# Editing a nanobody against a Lingula IAP repeat protein

How does a binder grip a surface where aromatic rings sit among polar side chains and exposed backbone? Covering the rings calls for nonpolar groups, while any polar atom buried along the way needs a partner to replace the water it loses. That is the problem posed by this site on Baculoviral IAP repeat-containing protein 7-B-like, from Lingula unguis.

The target sequence, possibly one domain of the protein: MRVEDFAVDALFAGPAYPQFTDICNRRATFGTWPLFLPELPDKLQAAGFFYTGFCDYVTCFYCGGQLRNWEDEGGSLTNVAWLEHARWVPRCPFLIAEKGQQFIDMVQSIYPPK

The starting binder, a 123-residue nanobody: QVQLVESGGGLVQAGGSLRLSCAASGSIGIIDYMGWYRQAPGKERELVAAIHLNGYASYADSVKGRFTISRDNAKNTVYLQMNSLKPEDTAVYYCNFKVPVGSGKYLRMESYWGKGTPVTVSS

Modelled complex:
């Protein structure tokens, strides 16, 4: 069964939040980030996420998918933000362009969404 | 059942002002994004202004300095203050709310649209 993306706008067939295409604009949103996880905000910004200002919720500027409940996954060999992006929204065009299908397929095989 | 209700549209002379409002009826949850779009006859719908839960606001170049978007989260309402109106601002104005929906780690965005409020700016 296909998950429909309700972020589609006929006038802006592209990123759902085009104002956050610029990583500097995404970085600016993390000033009130509530969790102390030393490298997570930088990983989130790089993986396309901006902070919503509420709890630990972050949203991808392109696909509009929102992720939350971040934990310290110490010892991970893969950037956790990219991992979760690929795990939950494997068809995101930004993700595909930045990481490629081979990375996404690997994540889907090892960490399928529950 | 959620409905978005726009108000504040109408006829105004060039140089005048209008204030649009859009409020959600019913239970809608936390609204991540509130936006105003417009569509003139024979043209495609375009984004006019948007404001996010984190306070970030953005504007189309054609309205910067003249329009101001704001939101009242307690009332689930977005406003568009339109000053120095021009005939080219004539359009039907629609509000759009984006709401994260779901449980667990990942939430998808649901989009709600108003039915539109017409604005006519006469010369």
């Amino acid at each position: 069964m296909r998950v429909e993306d309700f972020a589609v706008d006929a006038l802006f067939a592209g990123p759902a939040y085009p104002q956050f295409t610029d990583i500097c604009n995404r970085r600016a949103t993390f000033g009130t980030w509530p969790l102390f996880l030393p490298e997570l905000p930088d990983k989130l910004q790089a993986a396309g996420f901006f902070y919503t200002g509420f709890c630990d919720y972050v949203t991808c500027f392109y696909c509009g998918g929102q992720l939350r409940n971040w934990e310290d996954e110490g010892g991970s060999l893969t950037n956790v933000a990219w991992l979760e992006h690929a795990r939950w929204v494997p068809r995101c065009p930004f993700l595909i362009a930045e990481k490629g299908q081979q990375f996404i397929d690997m994540v889907q095989s090892i960490y399928p969404p529950k | 059942q959620v409905q978005l209700v726009e108000s504040g549209g109408g006829l105004v002379q060039a140089g005048g002002s209008l204030r649009l409002s859009c409020a959600a009826s019913g239970s809608i949850g936390i609204i991540d994004y509130m936006g105003w779009y417009r569509q003139a006859p024979g043209k495609e719908r375009e984004l006019v202004a948007a404001i996010h839960l984190n306070g970030y606001a953005s504007y189309a170049d054609s309205v910067k300095g003249r329009f101001t978007i704001s939101r009242d989260n307690a009332k689930n309402t977005v406003y568009l203050q339109m000053n120095s109106l021009k005939p080219e601002d004539t359009a039907v104005y629609y509000c759009n709310f984006k709401v994260p929906v779901g449980s667990g780690k990942y939430l998808r965005m649901e989009s709600y649209w108003g039915k539109g409020t017409p604005v006519t700016v006469s010369s």

Numbering runs sequentially along each chain, without an antibody scheme. Nothing here is measured: the structures are predicted, and each effect on binding reflects how a computer model judges the interface.

At the start, the binder's CDR1 and CDR2 loops meet target Tyr17, Phe20 and Phe54, while CDR3 runs alongside target Gln66 to Arg68. Each mutant is made from the best design so far and compared with it.

## Ile30 to Val and Met109 to Gln

Q: What happens when CDR1 loses a methyl group and CDR3 gains an amide?

A: The mutant is a far better predicted binder, and both edits stay. Binder Val30 rests against target Phe54, as isoleucine does. Binder Met109 lies on target Gln66, whereas Gln109 lightly brushes target Tyr17, Thr59, Gly64 and Gln66. An amide may suit those polar neighbours, but such small changes do not explain the large gain, and neither edit can claim it alone.

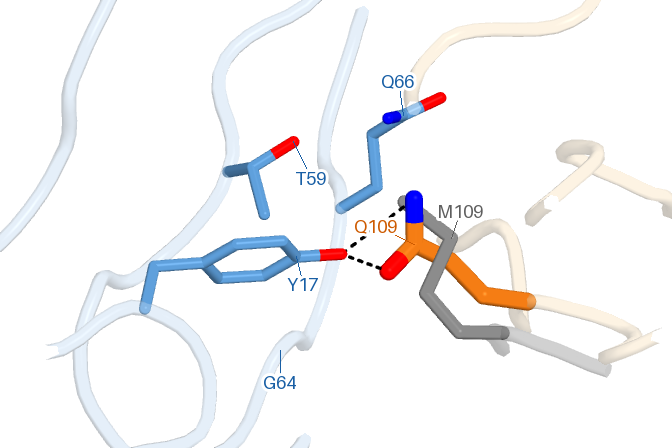
Met109 to Gln near target Tyr17, Thr59, Gly64 and Gln66, with the old side chain gray, the new one orange and target residues blue. Each close-up shows one of several predicted models, with close polar atoms joined by dashes; the text follows the consensus of the predictions, so the two can differ.

## Val30 to Ile and Leu107 to Lys

Q: How does restoring isoleucine in CDR1 combine with a lysine in CDR3?

A: This pair ranks far worse and is dropped. Binder Leu107 nestles against target Tyr57, Gln66 and Arg68, with a backbone hydrogen bond to Gln66. The mutant cannot be placed reliably, so its contacts are unknown. A positive charge beside target Arg68 is a plausible cause, though undoing Val30 may also matter.

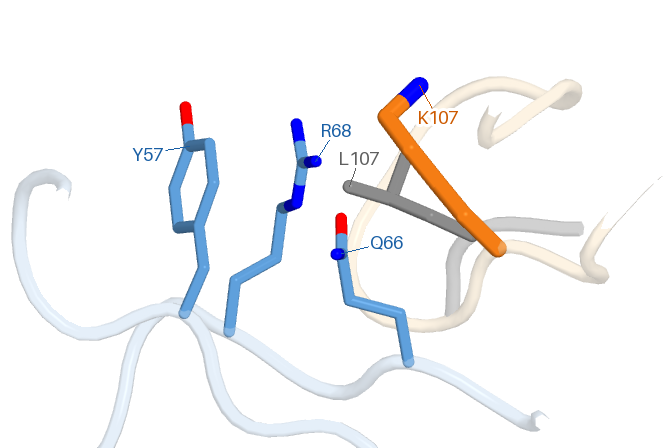
Leu107 to Lys, with target Tyr57, Gln66 and Arg68.

## Tyr56 to Arg

Q: What does exchanging a CDR2 ring for a charged chain do?

A: It makes a far poorer predicted binder, so tyrosine stays. Both residues touch target Phe20, Ala28 and Thr29 and hydrogen bond to the Ala28 backbone. The contacts therefore leave the drop unexplained. Perhaps a rigid ring covers this patch better than a flexible cation.

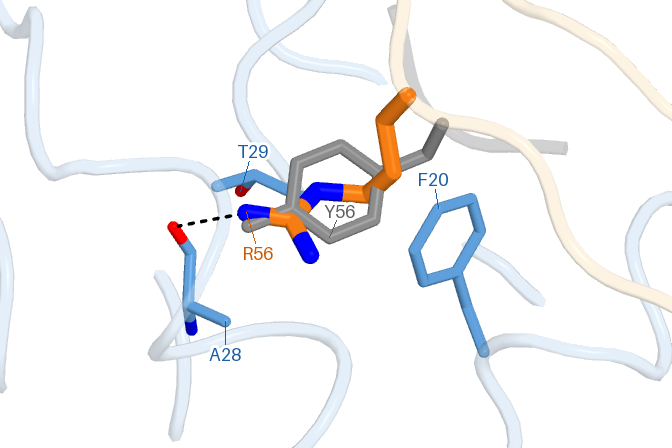
Tyr56 to Arg, with target Phe20, Ala28 and Thr29.

## Tyr33 to Trp and Pro100 to Ile

Q: How does the interface respond to more bulk in CDR1 and CDR3?

A: The mutant ranks far worse, and neither edit is kept. Binder Tyr33 leans on target Tyr17 and binder Pro100 grazes target Gln66, but the mutant has no trustworthy predicted position. Tryptophan might crowd the site, or losing proline might loosen CDR3.

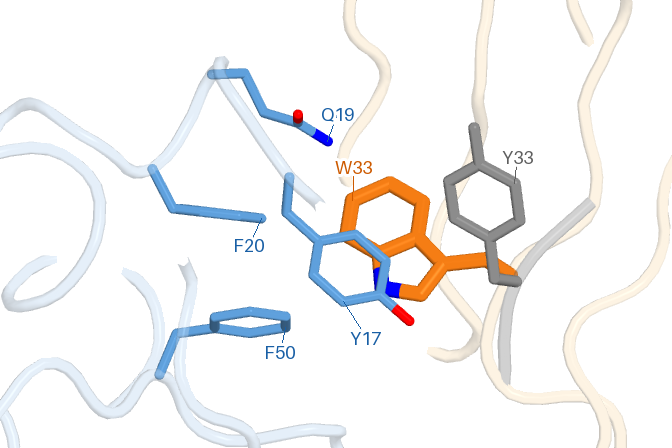
Tyr33 to Trp, overlaid on the earlier design's pose, with target Tyr17, Gln19, Phe20 and Phe50.

## Asn54 to Arg

Q: What follows when a short CDR2 amide becomes a long cation?

A: A poorer predicted binder results, and asparagine remains. Binder Asn54 hydrogen bonds to the backbone of target Tyr51 and Thr52, while arginine only lies against target Gly53. The nanobody shifts, pulling its Val30 and Leu53 off target Phe54. A large side chain probably fits badly this close to the target's backbone.

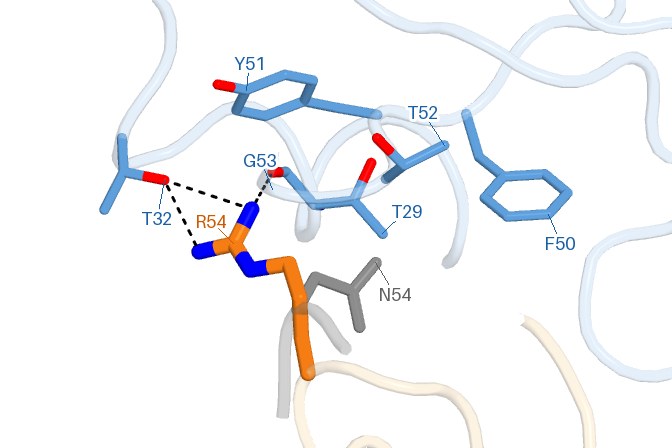
Asn54 to Arg, with target Thr29, Thr32 and Phe50 through Gly53.

## His52 to Leu

Q: How does a nonpolar branch compare with a polar ring in CDR2?

A: Leucine ranks better and is carried forward. Binder His52 touches target Tyr17, Phe20 and Phe50 and hydrogen bonds to target Gln19. Leucine gives up that bond and settles against target Thr29, Phe50 and Thr52, while binder Asp32 and Leu53 gain hydrogen bonds to target Thr52. A compact hydrocarbon seems to suit this aromatic neighbourhood and may let the loops sit closer.

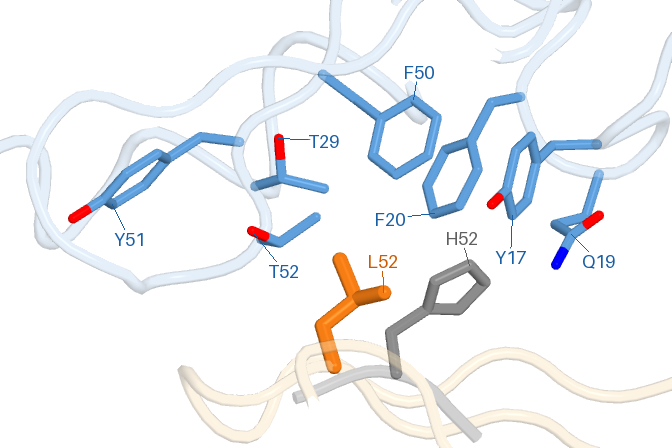
His52 to Leu, with target Tyr17, Gln19, Phe20, Thr29, Phe50 and Thr52.

## Leu53 to Phe and Lys98 to Arg

Q: What comes of a ring in CDR2 and a different cation in CDR3?

A: Together they give a better predicted binder, and both are kept. Binder Phe53 retains leucine's contacts with target Gly53 and Phe54 and its backbone bond to target Thr52. Binder Arg98 lies against target Tyr17, like lysine, but adds a hydrogen bond to the backbone of target Ala16. Either the broader ring or the new bond could be responsible, even as binder Asp32 and Asn54 lose hydrogen bonds.

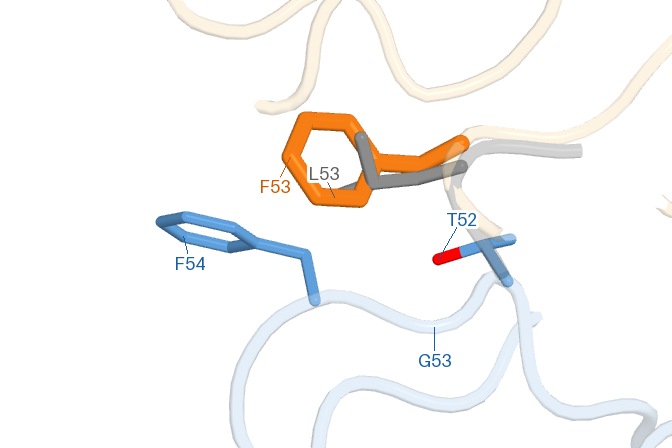
Leu53 to Phe, with target Thr52, Gly53 and Phe54.

## Ser58 to Asn and Gln109 to Gly

Q: What if CDR2 gains an amide while CDR3 loses one?

A: The ranking hardly moves, and the edits are set aside. Binder Asn58 meets target Gln19 as serine does. By now, binder Gln109 hydrogen bonds to target Tyr17 and touches Gln66, whereas glycine merely skims Gln66. That bond looks dispensable, unless the other edit offsets its loss.

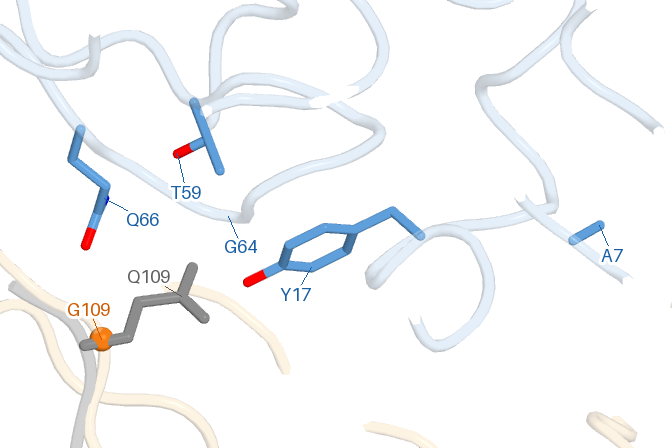
Gln109 to Gly, with target Tyr17, Thr59, Gly64 and Gln66.

## Arg108 to Gln and Ser111 to Asp

Q: What does a more negative CDR3 do?

A: It ranks about the same, so the best design so far stands. Binder Arg108 only grazes target Val3 and Gln66, and glutamine grazes just the latter. Neither serine nor aspartate at binder position 111 has a lasting contact. Both positions are probably too peripheral to matter much.

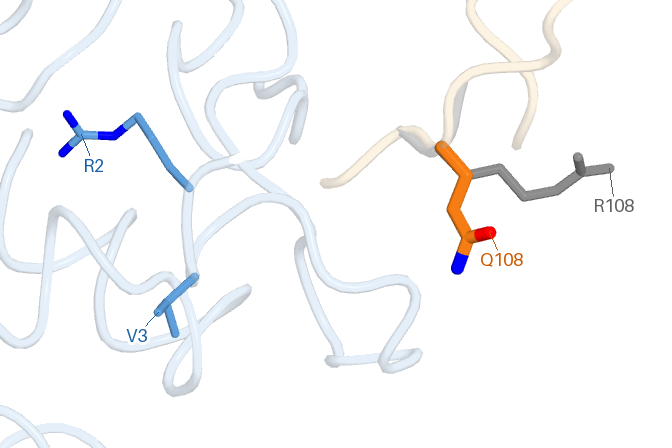
Arg108 to Gln, with target Arg2 and Val3.

## Asp32 to Leu

Q: What happens when a CDR1 carboxylate becomes a hydrocarbon of similar size?

A: The mutant is a better predicted binder and becomes the best design so far. Binder Asp32 touches target Thr52 and hydrogen bonds to target Gln66. Leucine loses that bond, keeps the Thr52 contact and reaches target Phe54. Covering the ring, with no charge to strip of water, apparently outweighs the lost bond.

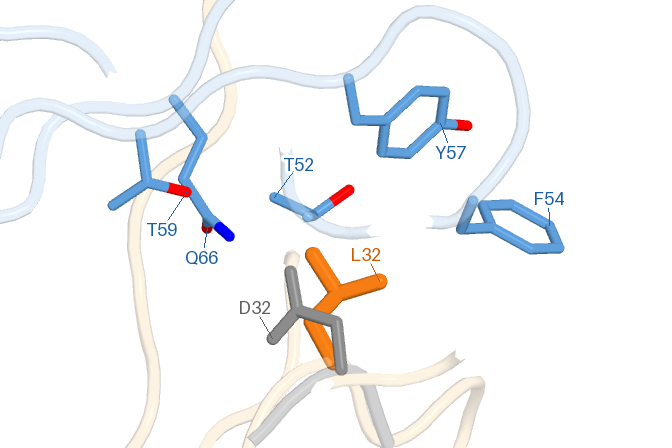
Asp32 to Leu, with target Thr52, Phe54, Tyr57 and Gln66.

## Leu52 to Ser and Tyr56 to Gln

Q: How do smaller, polar side chains fare in CDR2?

A: They rank worse and are discarded. Binder Leu52 now sits against target Phe20 and Phe50, while serine only brushes target Thr52. Binder Gln56 loses tyrosine's contact with target Phe20 and only just reaches Ala28 and Thr29. Uncovering Phe20 from both sides is a likely cost, though each edit's share is unknown.

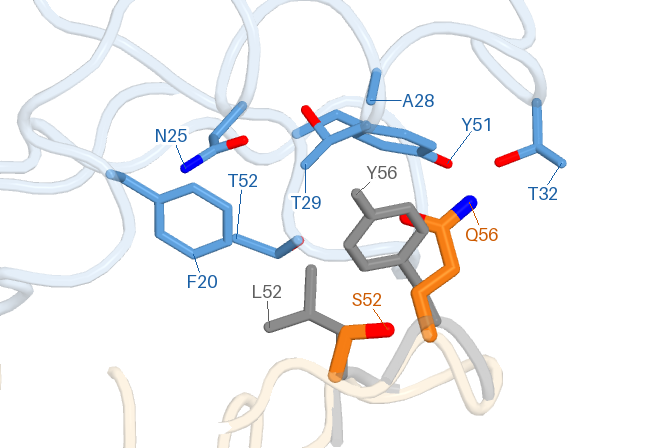
Tyr56 to Gln and Leu52 to Ser, with target Phe20, Ala28, Thr29 and Thr52.

## Tyr33 to Leu and Asn54 to Phe

Q: What does making CDR1 and CDR2 more hydrophobic do?

A: This mutant is a poorer predicted binder, and both edits go. Leucine at binder position 33 still touches target Tyr17 but loses tyrosine's hydrogen bond to target Gln19. Phenylalanine at binder position 54 spreads over target Thr29, Thr52 and Gly53, giving up asparagine's current bond to target Thr32. As with arginine, bulk may be unwelcome there, but the other edit could contribute.

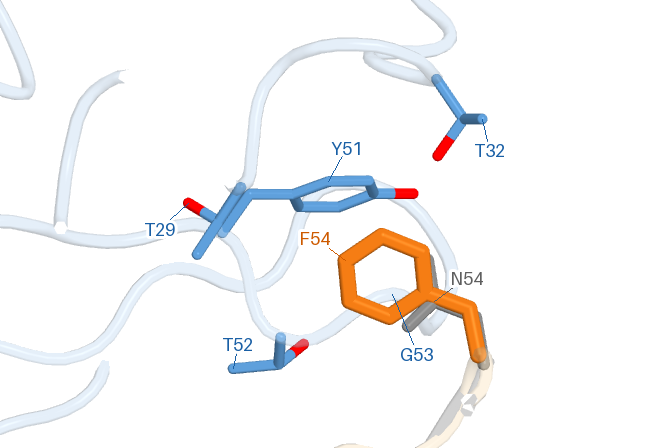
Asn54 to Phe, with target Thr29, Thr32, Thr52 and Gly53.

## Ser58 to Thr

Q: What difference does one extra methyl group in CDR2 make?

A: The ranking is essentially unchanged, and serine stays. Binder Ser58 is by now only in glancing contact with target Gln19, while threonine presses against both Gln19 and Phe20. Extra contact at this edge seems to add little.

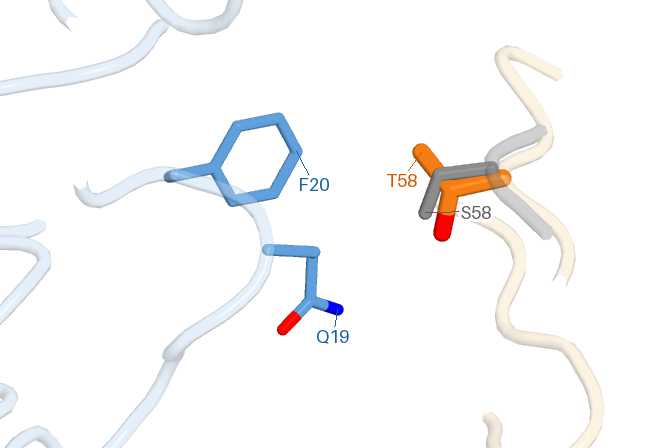
Ser58 to Thr, with target Gln19 and Phe20.

## Val30 to Tyr and Leu32 to Gln

Q: How do two hydrogen-bonding side chains fare in CDR1?

A: The pair ranks worse and is not kept. Binder Tyr30 preserves valine's contact with target Phe54, reaches Tyr57 and hydrogen bonds to Thr52. Binder Gln32 bonds to target Tyr17, Thr59 and Gln66 but loses leucine's contact with target Phe54. The new bonds may not repay the cost of burying polar groups. That fits leucine's advantage over aspartate, although Tyr30 could also be at fault.

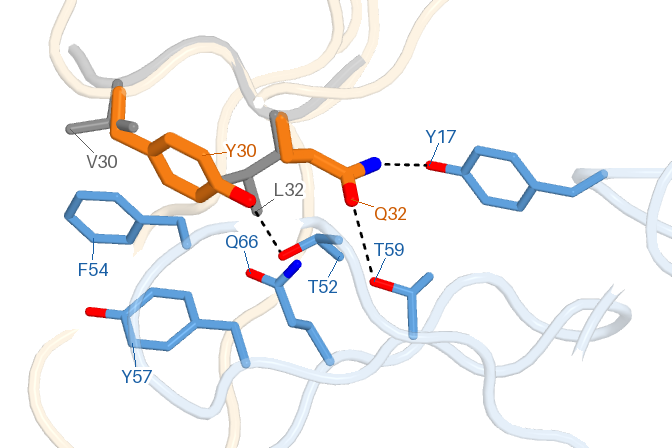
Leu32 to Gln and Val30 to Tyr, with target Tyr17, Thr52, Phe54, Tyr57, Thr59 and Gln66.

## Leu52 to Tyr

Q: What does an aromatic ring do at this CDR2 position?

A: Tyrosine makes a poorer predicted binder, so leucine remains. It keeps leucine's contacts with target Phe20 and Phe50 and adds Tyr17. However, binder Tyr33 loses its hydrogen bond to target Gln19, and binder Phe53 loses its backbone bond to target Thr52. The larger ring may push its neighbours out of place.

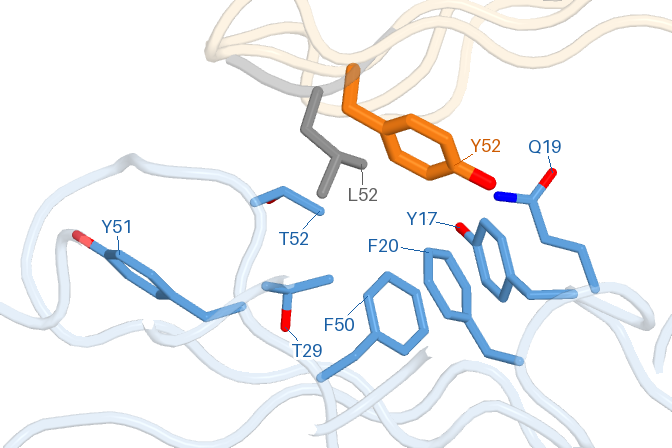
Leu52 to Tyr, with target Tyr17, Gln19, Phe20, Phe50 and Thr52.

## Tyr33 to Asp

Q: What happens when a CDR1 ring gives way to a small acid?

A: The two designs rank about level, and tyrosine is retained. Aspartate still touches target Tyr17 and hydrogen bonds to it, replacing tyrosine's bond to target Gln19. One polar contact may be standing in for another, so a ring appears optional here.

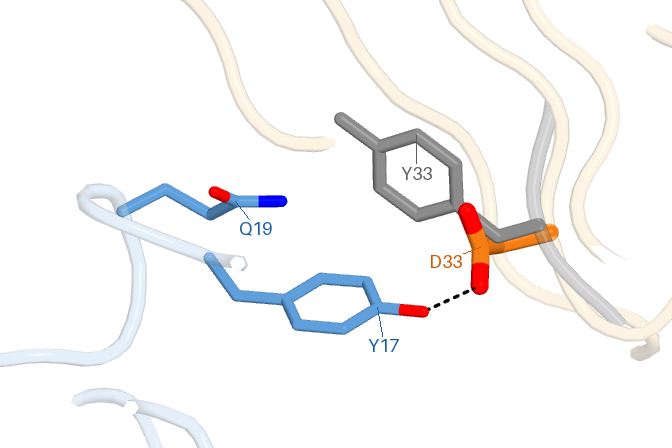
Tyr33 to Asp, with target Tyr17 and Gln19.

## The final design

The best design overall carries Ile30 to Val, Asp32 to Leu, His52 to Leu, Leu53 to Phe, Lys98 to Arg and Met109 to Gln. It is a far better predicted binder than the start, with a confidently modelled interface.

Its sequence: QVQLVESGGGLVQAGGSLRLSCAASGSIGVILYMGWYRQAPGKERELVAAILFNGYASYADSVKGRFTISRDNAKNTVYLQMNSLKPEDTAVYYCNFRVPVGSGKYLRQESYWGKGTPVTVSS

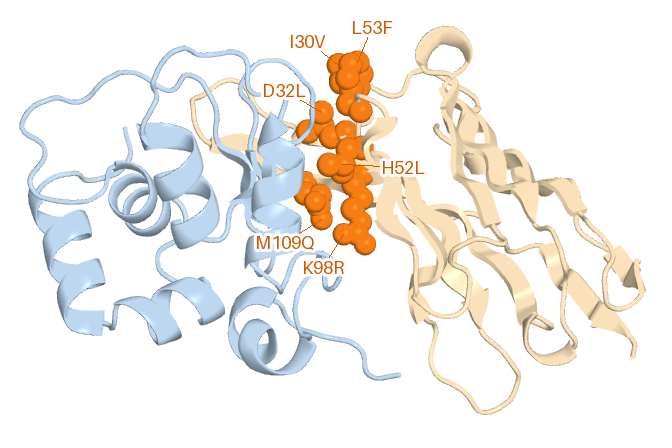
The final complex, with the target pale blue, the binder pale orange and side chains that differ from the start as orange spheres.

## What this target wants

The predictions favor compact nonpolar side chains against the target's rings. The clearest cases are binder Leu32 beside target Phe54 and binder Leu52 against target Phe20 and Phe50, each supported by a single edit. Binder Tyr56 also covers target Phe20, and binder position 54 seems to prefer a small polar residue. Binder Val30, Phe53, Arg98 and Gln109 arrive in pairs, so their individual worth is uncertain.

In CDR3, the modelled interface rests on backbone bonds from binder Lys105 and Leu107 to target Arg68 and Gln66, with binder Tyr106 against target Leu67, Trp88 and Val89. Of these positions, only 107 is edited, and never alone. Binder positions 58, 108 and 111 look tolerant, and 33 accepts tyrosine or aspartate.

The predictions argue against arginine at binder positions 54 and 56, tyrosine at 52 and, less certainly, lysine at 107. They also caution against trading nonpolar cover of the target's rings for extra hydrogen bonds.